# Mutating a minibinder against a DUF3060 protein

The target is a DUF3060 domain-containing protein from Tsukamurella.

Target sequence: MRTRALIALTTATLAAGSLAVAPVASAEVTIVGSDTTRTLSCNNDDLVVAGSDNALVLTSNCKRVRISGSDNTITLRDAGRLEIVGSGNAVTLGATPAVEISGSDNSIRCASGGKAKVRTAGIGNAISC

Starting binder: SEERRQWRELERRFEEFLERKRSSLSPELLRRFFRVFRLFREKLPPEEARRSLDVMIEIGDRL

The predicted pose of the binder on its target:
């Protein structure tokens, strides 16, 4: 009884996704927590803020800034897009072409007002962009 | 000390900024800047607070 073993070329499917996402992890700056006071750079890339009562000042332009939480105070230069979900967040910045807000009592001030595409949902939001 | 001297300089710069902007910015926005600077004093070393103050003044002067 002799079985000829054909060498089956098994296509090893490499999970290319796990290697391809490393640059994304190093490019995005994430702040998770509460009561953090920080000066930092988003390195002209994305910023994610998740938490409450954080006070942040960004020393560079940012691409997409996403803020999720309550009572965060953020000062930054220019952003490619600003997204806020939550309550009582205060953002002061130079300029952004796009603002999206969902929540209550958020306050956004741009130095270059009136030029942003603005979408808002909720109550008591004040936007001057 | 050098740190105390650095803080006196930062406080002077911030007070001058507020005075310069007092008639052009809303009270709400002035209070926002004041609150943030107070947090700088409480929680940051002076070198980091200086970088933050530089950004805050840059943005405030554009408003």
């Amino acid at each position: 009884m002799r079985t000829r073993a054909l060498i089956a070329l098994t296509t090893a499917t490499l999970a290319a996704g796990s290697l391809a996402v490393a640059p994304v992890a190093s490019a995005e700056v994430t702040i998770v927590g509460s009561d953090t006071t920080r000066t930092l750079s988003c390195n002209n890339d994305d910023l994610v803020v998740a938490g409450s009562d954080n006070a942040l000042v960004l020393t560079s332009n940012c691409k997409r800034v996403r803020i999720s939480g309550s009572d965060n105070t953020i000062t930054l230069r220019d952003a490619g897009r600003l997204e806020i979900v939550g309550s009582g967040n205060a953002v002061t910045l130079g300029a952004t072409p796009a603002v999206e807000i969902s929540g209550s009592d958020n306050s956004i001030r741009c130095a270059s007002g009136g030029k942003a595409k603005v979408r808002t949902a909720g109550i008591g939001n004040a936007i001057s962009c | 000390s050098e740190e105390r001297r650095q803080w006196r300089e930062l406080e002077r710069r911030f007070e001058e900024f507020l005075e310069r902007k007092r008639s052009s910015l809303s009270p709400e926005l002035l209070r926002r800047f004041f609150r943030v600077f107070r947090l700088f004093r409480e929680k940051l070393p002076p070198e980091e607070a200086r970088r933050s103050l530089d950004v805050m003044i840059e943005i405030g002067d554009r408003l």

Every structure and binding outcome here is a computer prediction, not a measurement.

1. Q: What does E48H do to predicted affinity? A: It lowers it sharply. In the parent, the best design so far, Glu48 on helix 3 lies against target Thr39 and hydrogen-bonds to its backbone. The variant cannot be placed reliably, suggesting that histidine substitutes poorly for the carboxylate.

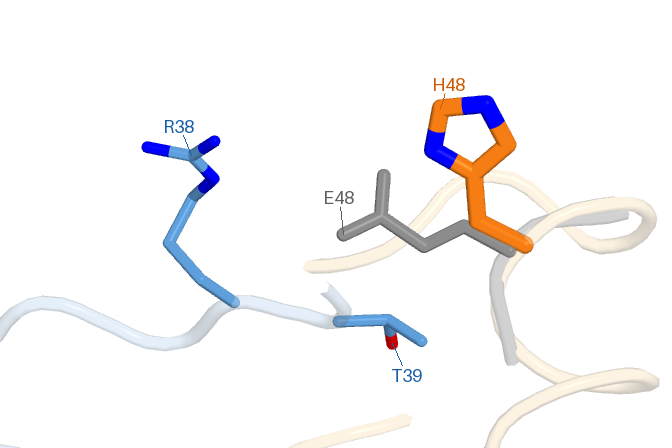
E48H overlaid on the parent's pose near target Arg38 and Thr39, with the old side chain gray, the new orange and target residues blue. Throughout, dashed lines are the polar contacts of just the one model drawn; the description keeps to bonds found in a majority of the models.

2. Q: With R32D, would the modelled complex be more or less stable? A: Much less stable. From binder helix 2, Arg32 hydrogen-bonds to target Thr92, Ser107 and the Val91 backbone. Aspartate, short and without donors, probably cannot sustain that network, and the docking becomes uncertain.

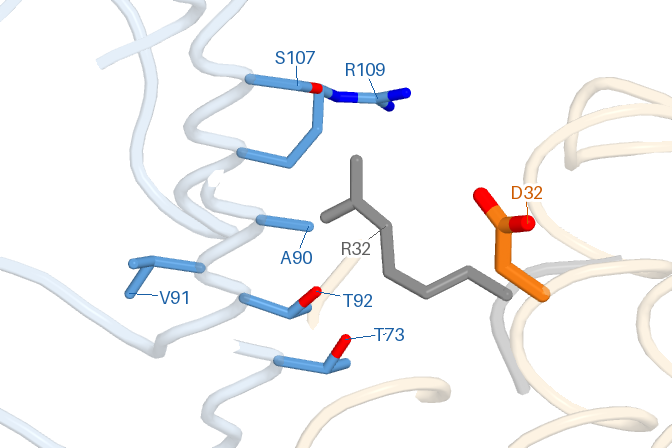
R32D on the parent's pose, near target Val91, Thr92 and Ser107.

3. Q: Does R35I improve or worsen predicted binding? A: It worsens it. The binder's Arg35, on helix 2, hydrogen-bonds to target Thr73, which isoleucine's side chain cannot do. Without a dependable structure, it is unclear whether losing arginine or adding isoleucine is responsible.

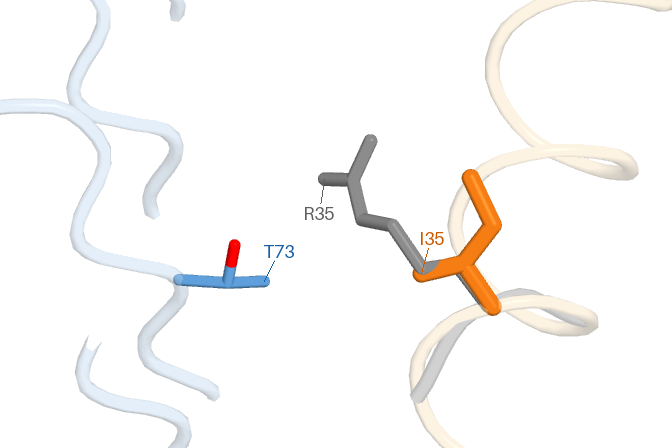
R35I on the parent's pose, near target Thr73.

4. Q: Should a variant with R35S and L39Q bind better or worse than the parent? A: Worse, the prediction says. Serine replaces the binder arginine that reaches target Thr73, while glutamine replaces a leucine grazing target Thr37 and Ala55. No clear arrangement emerges, and the two effects cannot be separated.

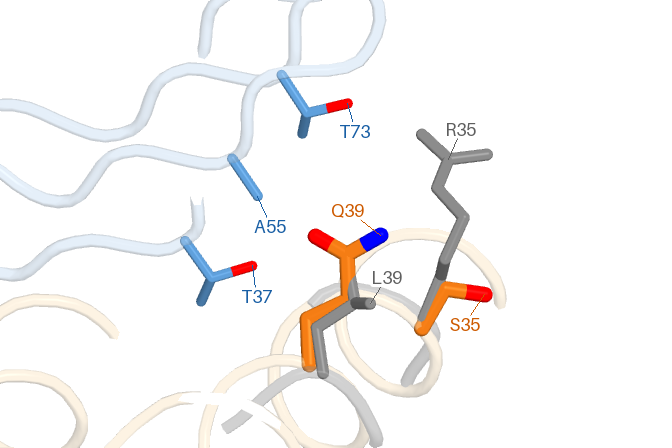
R35S and L39Q on the parent's pose, near target Thr37, Ala55 and Thr73.

5. Q: What do L29M and V36T do to computed affinity? A: They lower it greatly. On binder helix 2, Leu29 skims target Thr92 and Arg109, and Val36 rests against target Thr73. Threonine's hydroxyl may disturb that packing, but the placement is unreliable and methionine could also be responsible.

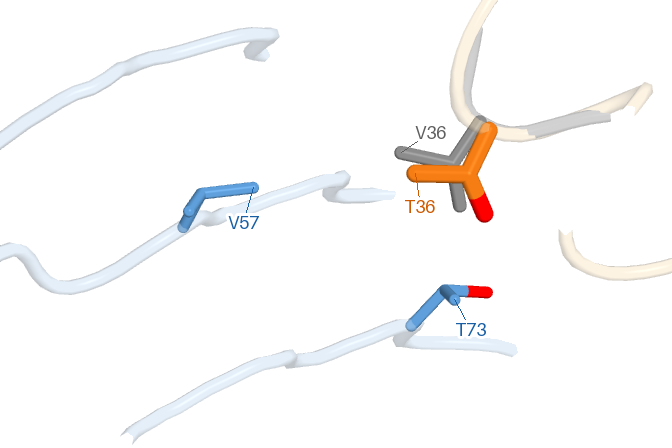
V36T on the parent's pose, near target Val57 and Thr73.

6. Q: If L63Y went in, would the modelled complex gain or lose stability? A: It would gain. The binder's terminal leucine contacts only target Ala111. Tyrosine also lies against target Thr92, Arg109 and Cys110, and hydrogen-bonds to the target backbone at Leu93 and Arg109 through Ala111. A hydroxyl-tipped ring seems well suited to these accessible backbone groups. L63Y is carried forward.

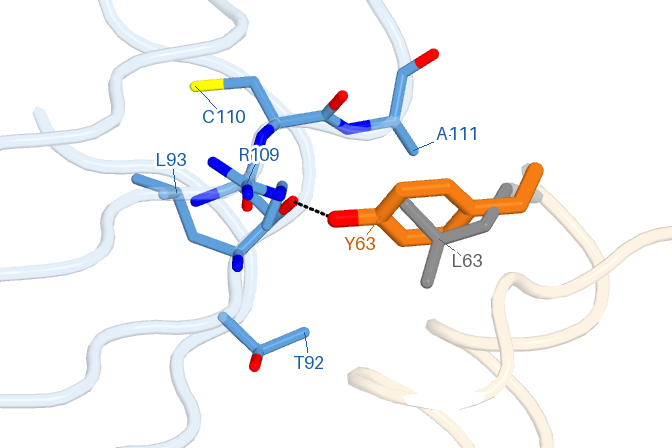
L63Y among target Thr92, Leu93, Arg109, Cys110 and Ala111.

7. Q: Do R51E and E58D help or hurt predicted binding? A: They help. On binder helix 3, Glu51 has less contact with target Thr39 than arginine had, while Asp58 keeps the salt bridge to target Arg77 and now also rests against it. Extra negative charge near that arginine may contribute, though neither mutation is tested alone. Both are kept.

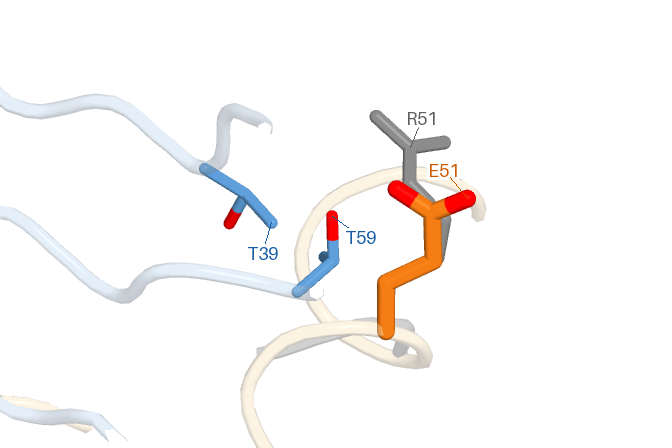
R51E beside target Thr39 and Thr59.

8. Q: Would E48Y with V55K be expected to bind better or worse than the parent? A: Far worse. The binder gives up the carboxylate that bonds to target Thr39 and the valine nestled against target Val57, Thr59 and Arg77. Either the bulky ring or the new charge could explain why the variant finds no convincing fit.

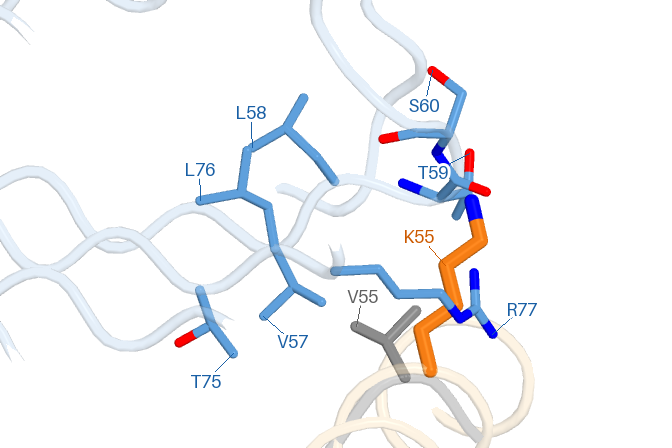
V55K on the parent's pose, near target Val57, Thr59 and Arg77.

9. Q: What does R35T do to predicted affinity? A: It leaves it about unchanged. The hydrogen bond to target Thr73 disappears, and threonine makes no lasting contact. That bond therefore looks dispensable in this parent; the contacts do not explain why isoleucine fared worse in the earlier one. The parent keeps Arg35.

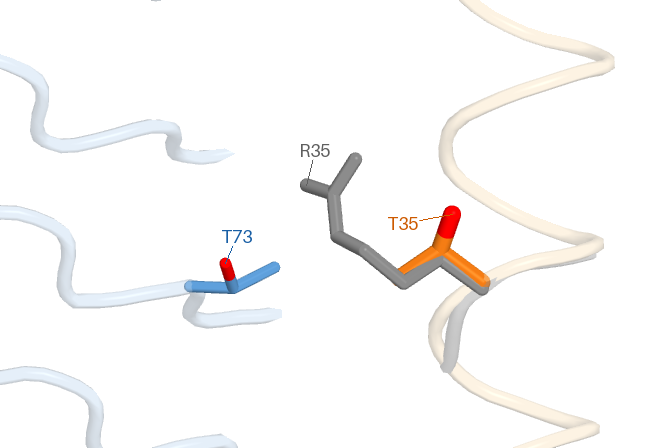
R35T beside target Thr73.

10. Q: With F40Y and E48R, would the computed complex be more or less stable? A: Far less stable. Binder Phe40 covers target Thr37, Arg38, Thr39 and Val57, where an added hydroxyl may be hard to accommodate. E48R, meanwhile, brings positive charge near target Arg38. Either could account for the uncertain docking.

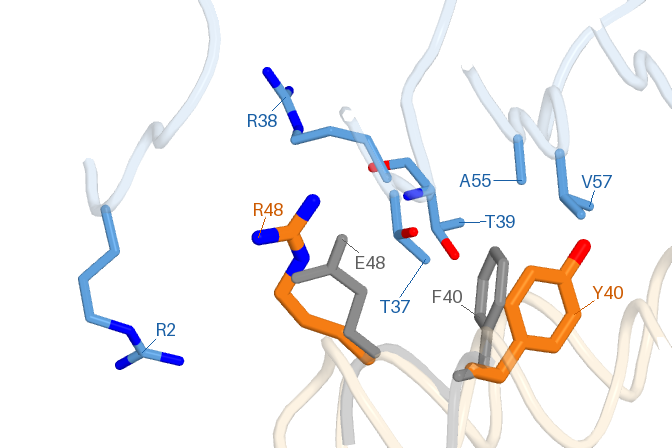
F40Y and E48R on the parent's pose, near target Thr37, Arg38, Thr39 and Val57.

11. Q: Do I59Q and Y63M improve or worsen modelled binding? A: They worsen it. Binder Ile59 sits against target Thr75, Leu76, Arg77 and Leu93; glutamine retains only Leu76 and Arg77. Binder Met63 still makes close contact but loses tyrosine's hydrogen bonds. Both losses plausibly matter.

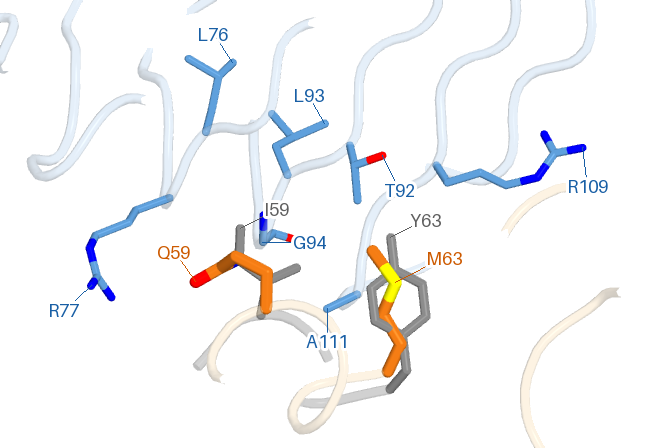
I59Q and Y63M near target Leu76, Arg77, Leu93 and Arg109.

12. Q: Should L39H with Y63E bind better or worse than the parent? A: Far worse, by prediction. Binder His39 gains a hydrogen bond to target Thr37, but binder Glu63 merely brushes target Ser112, abandoning tyrosine's network. That loss is a likely cause, although histidine may share the blame.

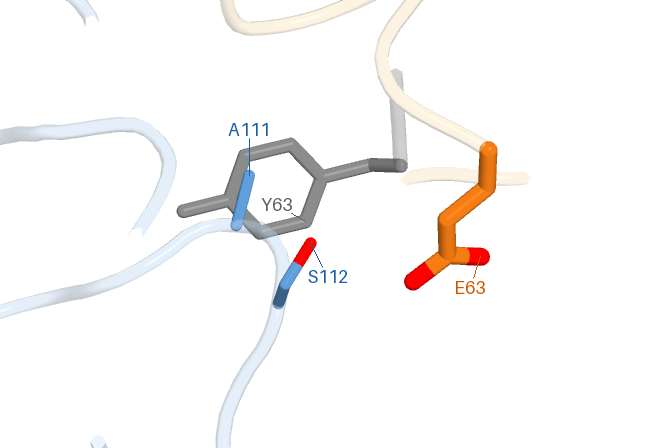
Y63E near target Ala111 and Ser112, with the parent overlaid on the new pose.

13. Q: What does L39D do to computed affinity? A: It lowers it steeply. Binder Leu39 only grazes target Thr37 and Ala55, so lost contacts explain little. The variant has no trustworthy placement, perhaps because a carboxylate there would be partly cut off from water.

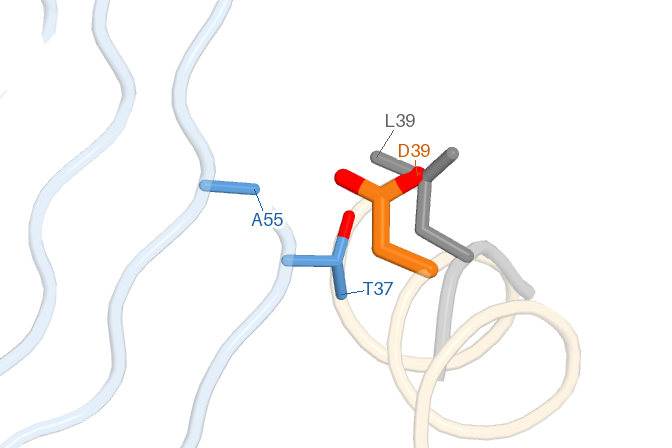
L39D on the parent's pose, near target Thr37 and Ala55.

14. Q: If L29Y went in, would the predicted complex be more or less stable? A: Much less stable. Binder Leu29 leans on target Arg109; tyrosine also reaches target Thr92, Cys110, Ala111 and the Leu93 backbone. Binder Tyr63 already uses that patch, so the rings may compete. Binder Glu28 also loses its hydrogen bond to target Ser107.

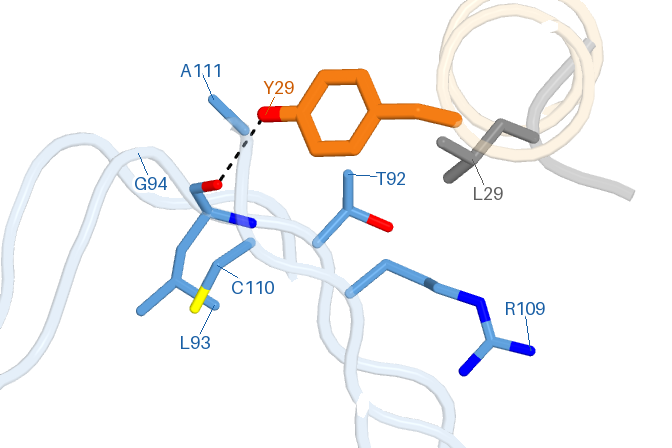
L29Y among target Thr92, Leu93, Arg109, Cys110 and Ala111.

15. Q: Do R32Q and L44R help or hurt predicted binding? A: They hurt it badly. Glutamine probably cannot reproduce binder Arg32's bonds to target Val91, Thr92 and Ser107, echoing R32D. However, L44R also puts a long, charged residue in the binder loop beside target Thr37, and the structure is too uncertain to apportion blame.

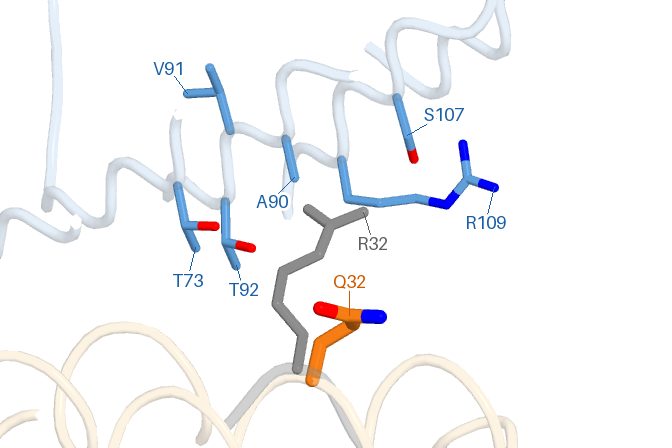
R32Q on the parent's pose, near target Val91, Thr92 and Ser107.

16. Q: Would L44N with D58S be expected to bind better or worse than the parent? A: Far better. Where leucine simply touched target Thr37, binder Asn44 hydrogen-bonds to its backbone. Binder Ser58 trades the salt bridge with target Arg77 for a hydrogen bond. The side chains of binder Glu48 and Glu51 gain bonds to target Thr39, though Glu48's backbone loses one. A better polar fit along this strand may explain the gain, but neither mutation is isolated. Both are carried forward.

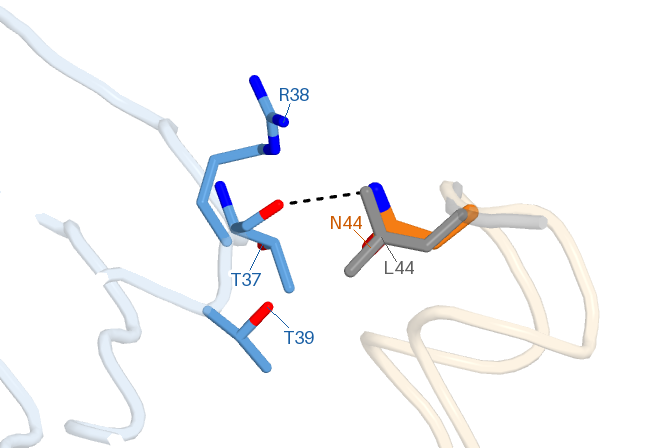
L44N beside target Thr37, Arg38 and Thr39.

17. Q: What do F33V and V36I do to modelled affinity? A: They leave it about the same. Binder Val33 loses phenylalanine's contact with target Thr92, while binder Ile36 meets target Thr73 more fully than valine did. The effects may cancel, or both may be small. Neither mutation is kept.

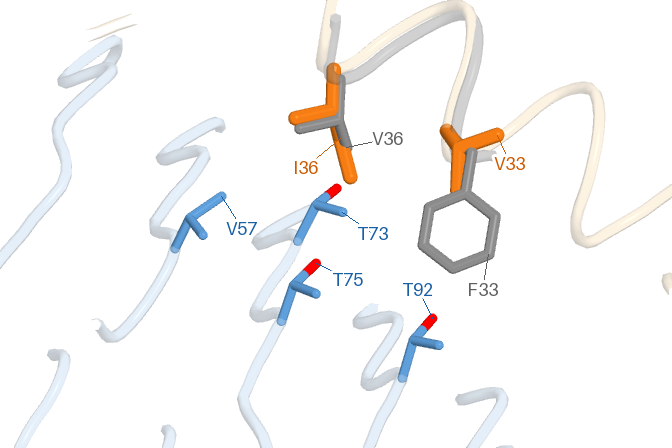
F33V and V36I near target Val57, Thr73, Thr75 and Thr92.

18. Q: With S52D, would the computed complex be more or less stable? A: Far less stable. On binder helix 3, aspartate touches target Val57 as serine did, but binder Glu48 and Glu51 lose hydrogen bonds to target Thr39. Another carboxylate may repel those glutamates and sit poorly against a nonpolar valine.

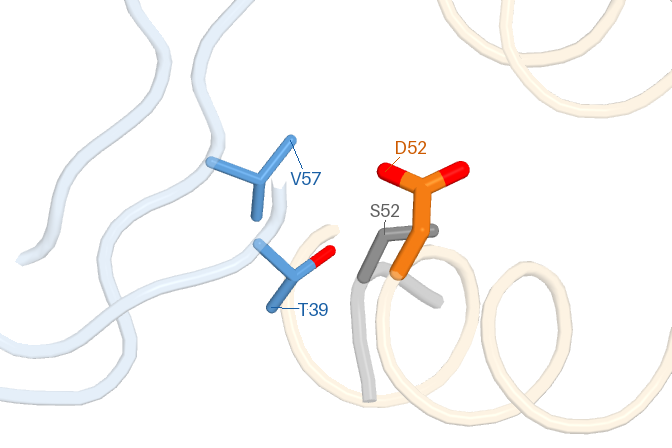
S52D beside target Thr39 and Val57.

The best design comes from trial 16 and carries L44N, R51E, E58S (by way of aspartate) and L63Y. It is predicted to bind far better than the start, with a confidently modelled interface.

Final binder: SEERRQWRELERRFEEFLERKRSSLSPELLRRFFRVFRLFREKNPPEEARESLDVMISIGDRY

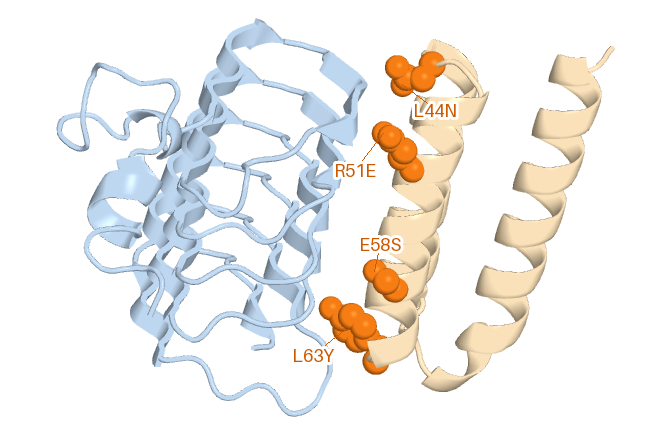
The final complex, with the target pale blue, the binder pale orange and side chains that differ from the start as orange spheres.

What does this target want? The predictions favor side chains that hydrogen-bond to its backbone: binder Arg32 at target Val91, binder Tyr63 around target Leu93 and Arg109, and binder Asn44 and Glu48 at target Thr37 and Thr39. Between these anchors, they favor keeping binder Phe40, Val55 and Ile59 nonpolar, with Glu51 and a small, polar Ser58 alongside, although that evidence, like Asn44's, comes from paired mutations. Binder positions 33, 35 and 36 tolerate some substitutions. The predictions argue against replacing the anchors, placing aspartate at binder position 39 or 52, or adding a tyrosine at 29 to the patch Tyr63 already occupies.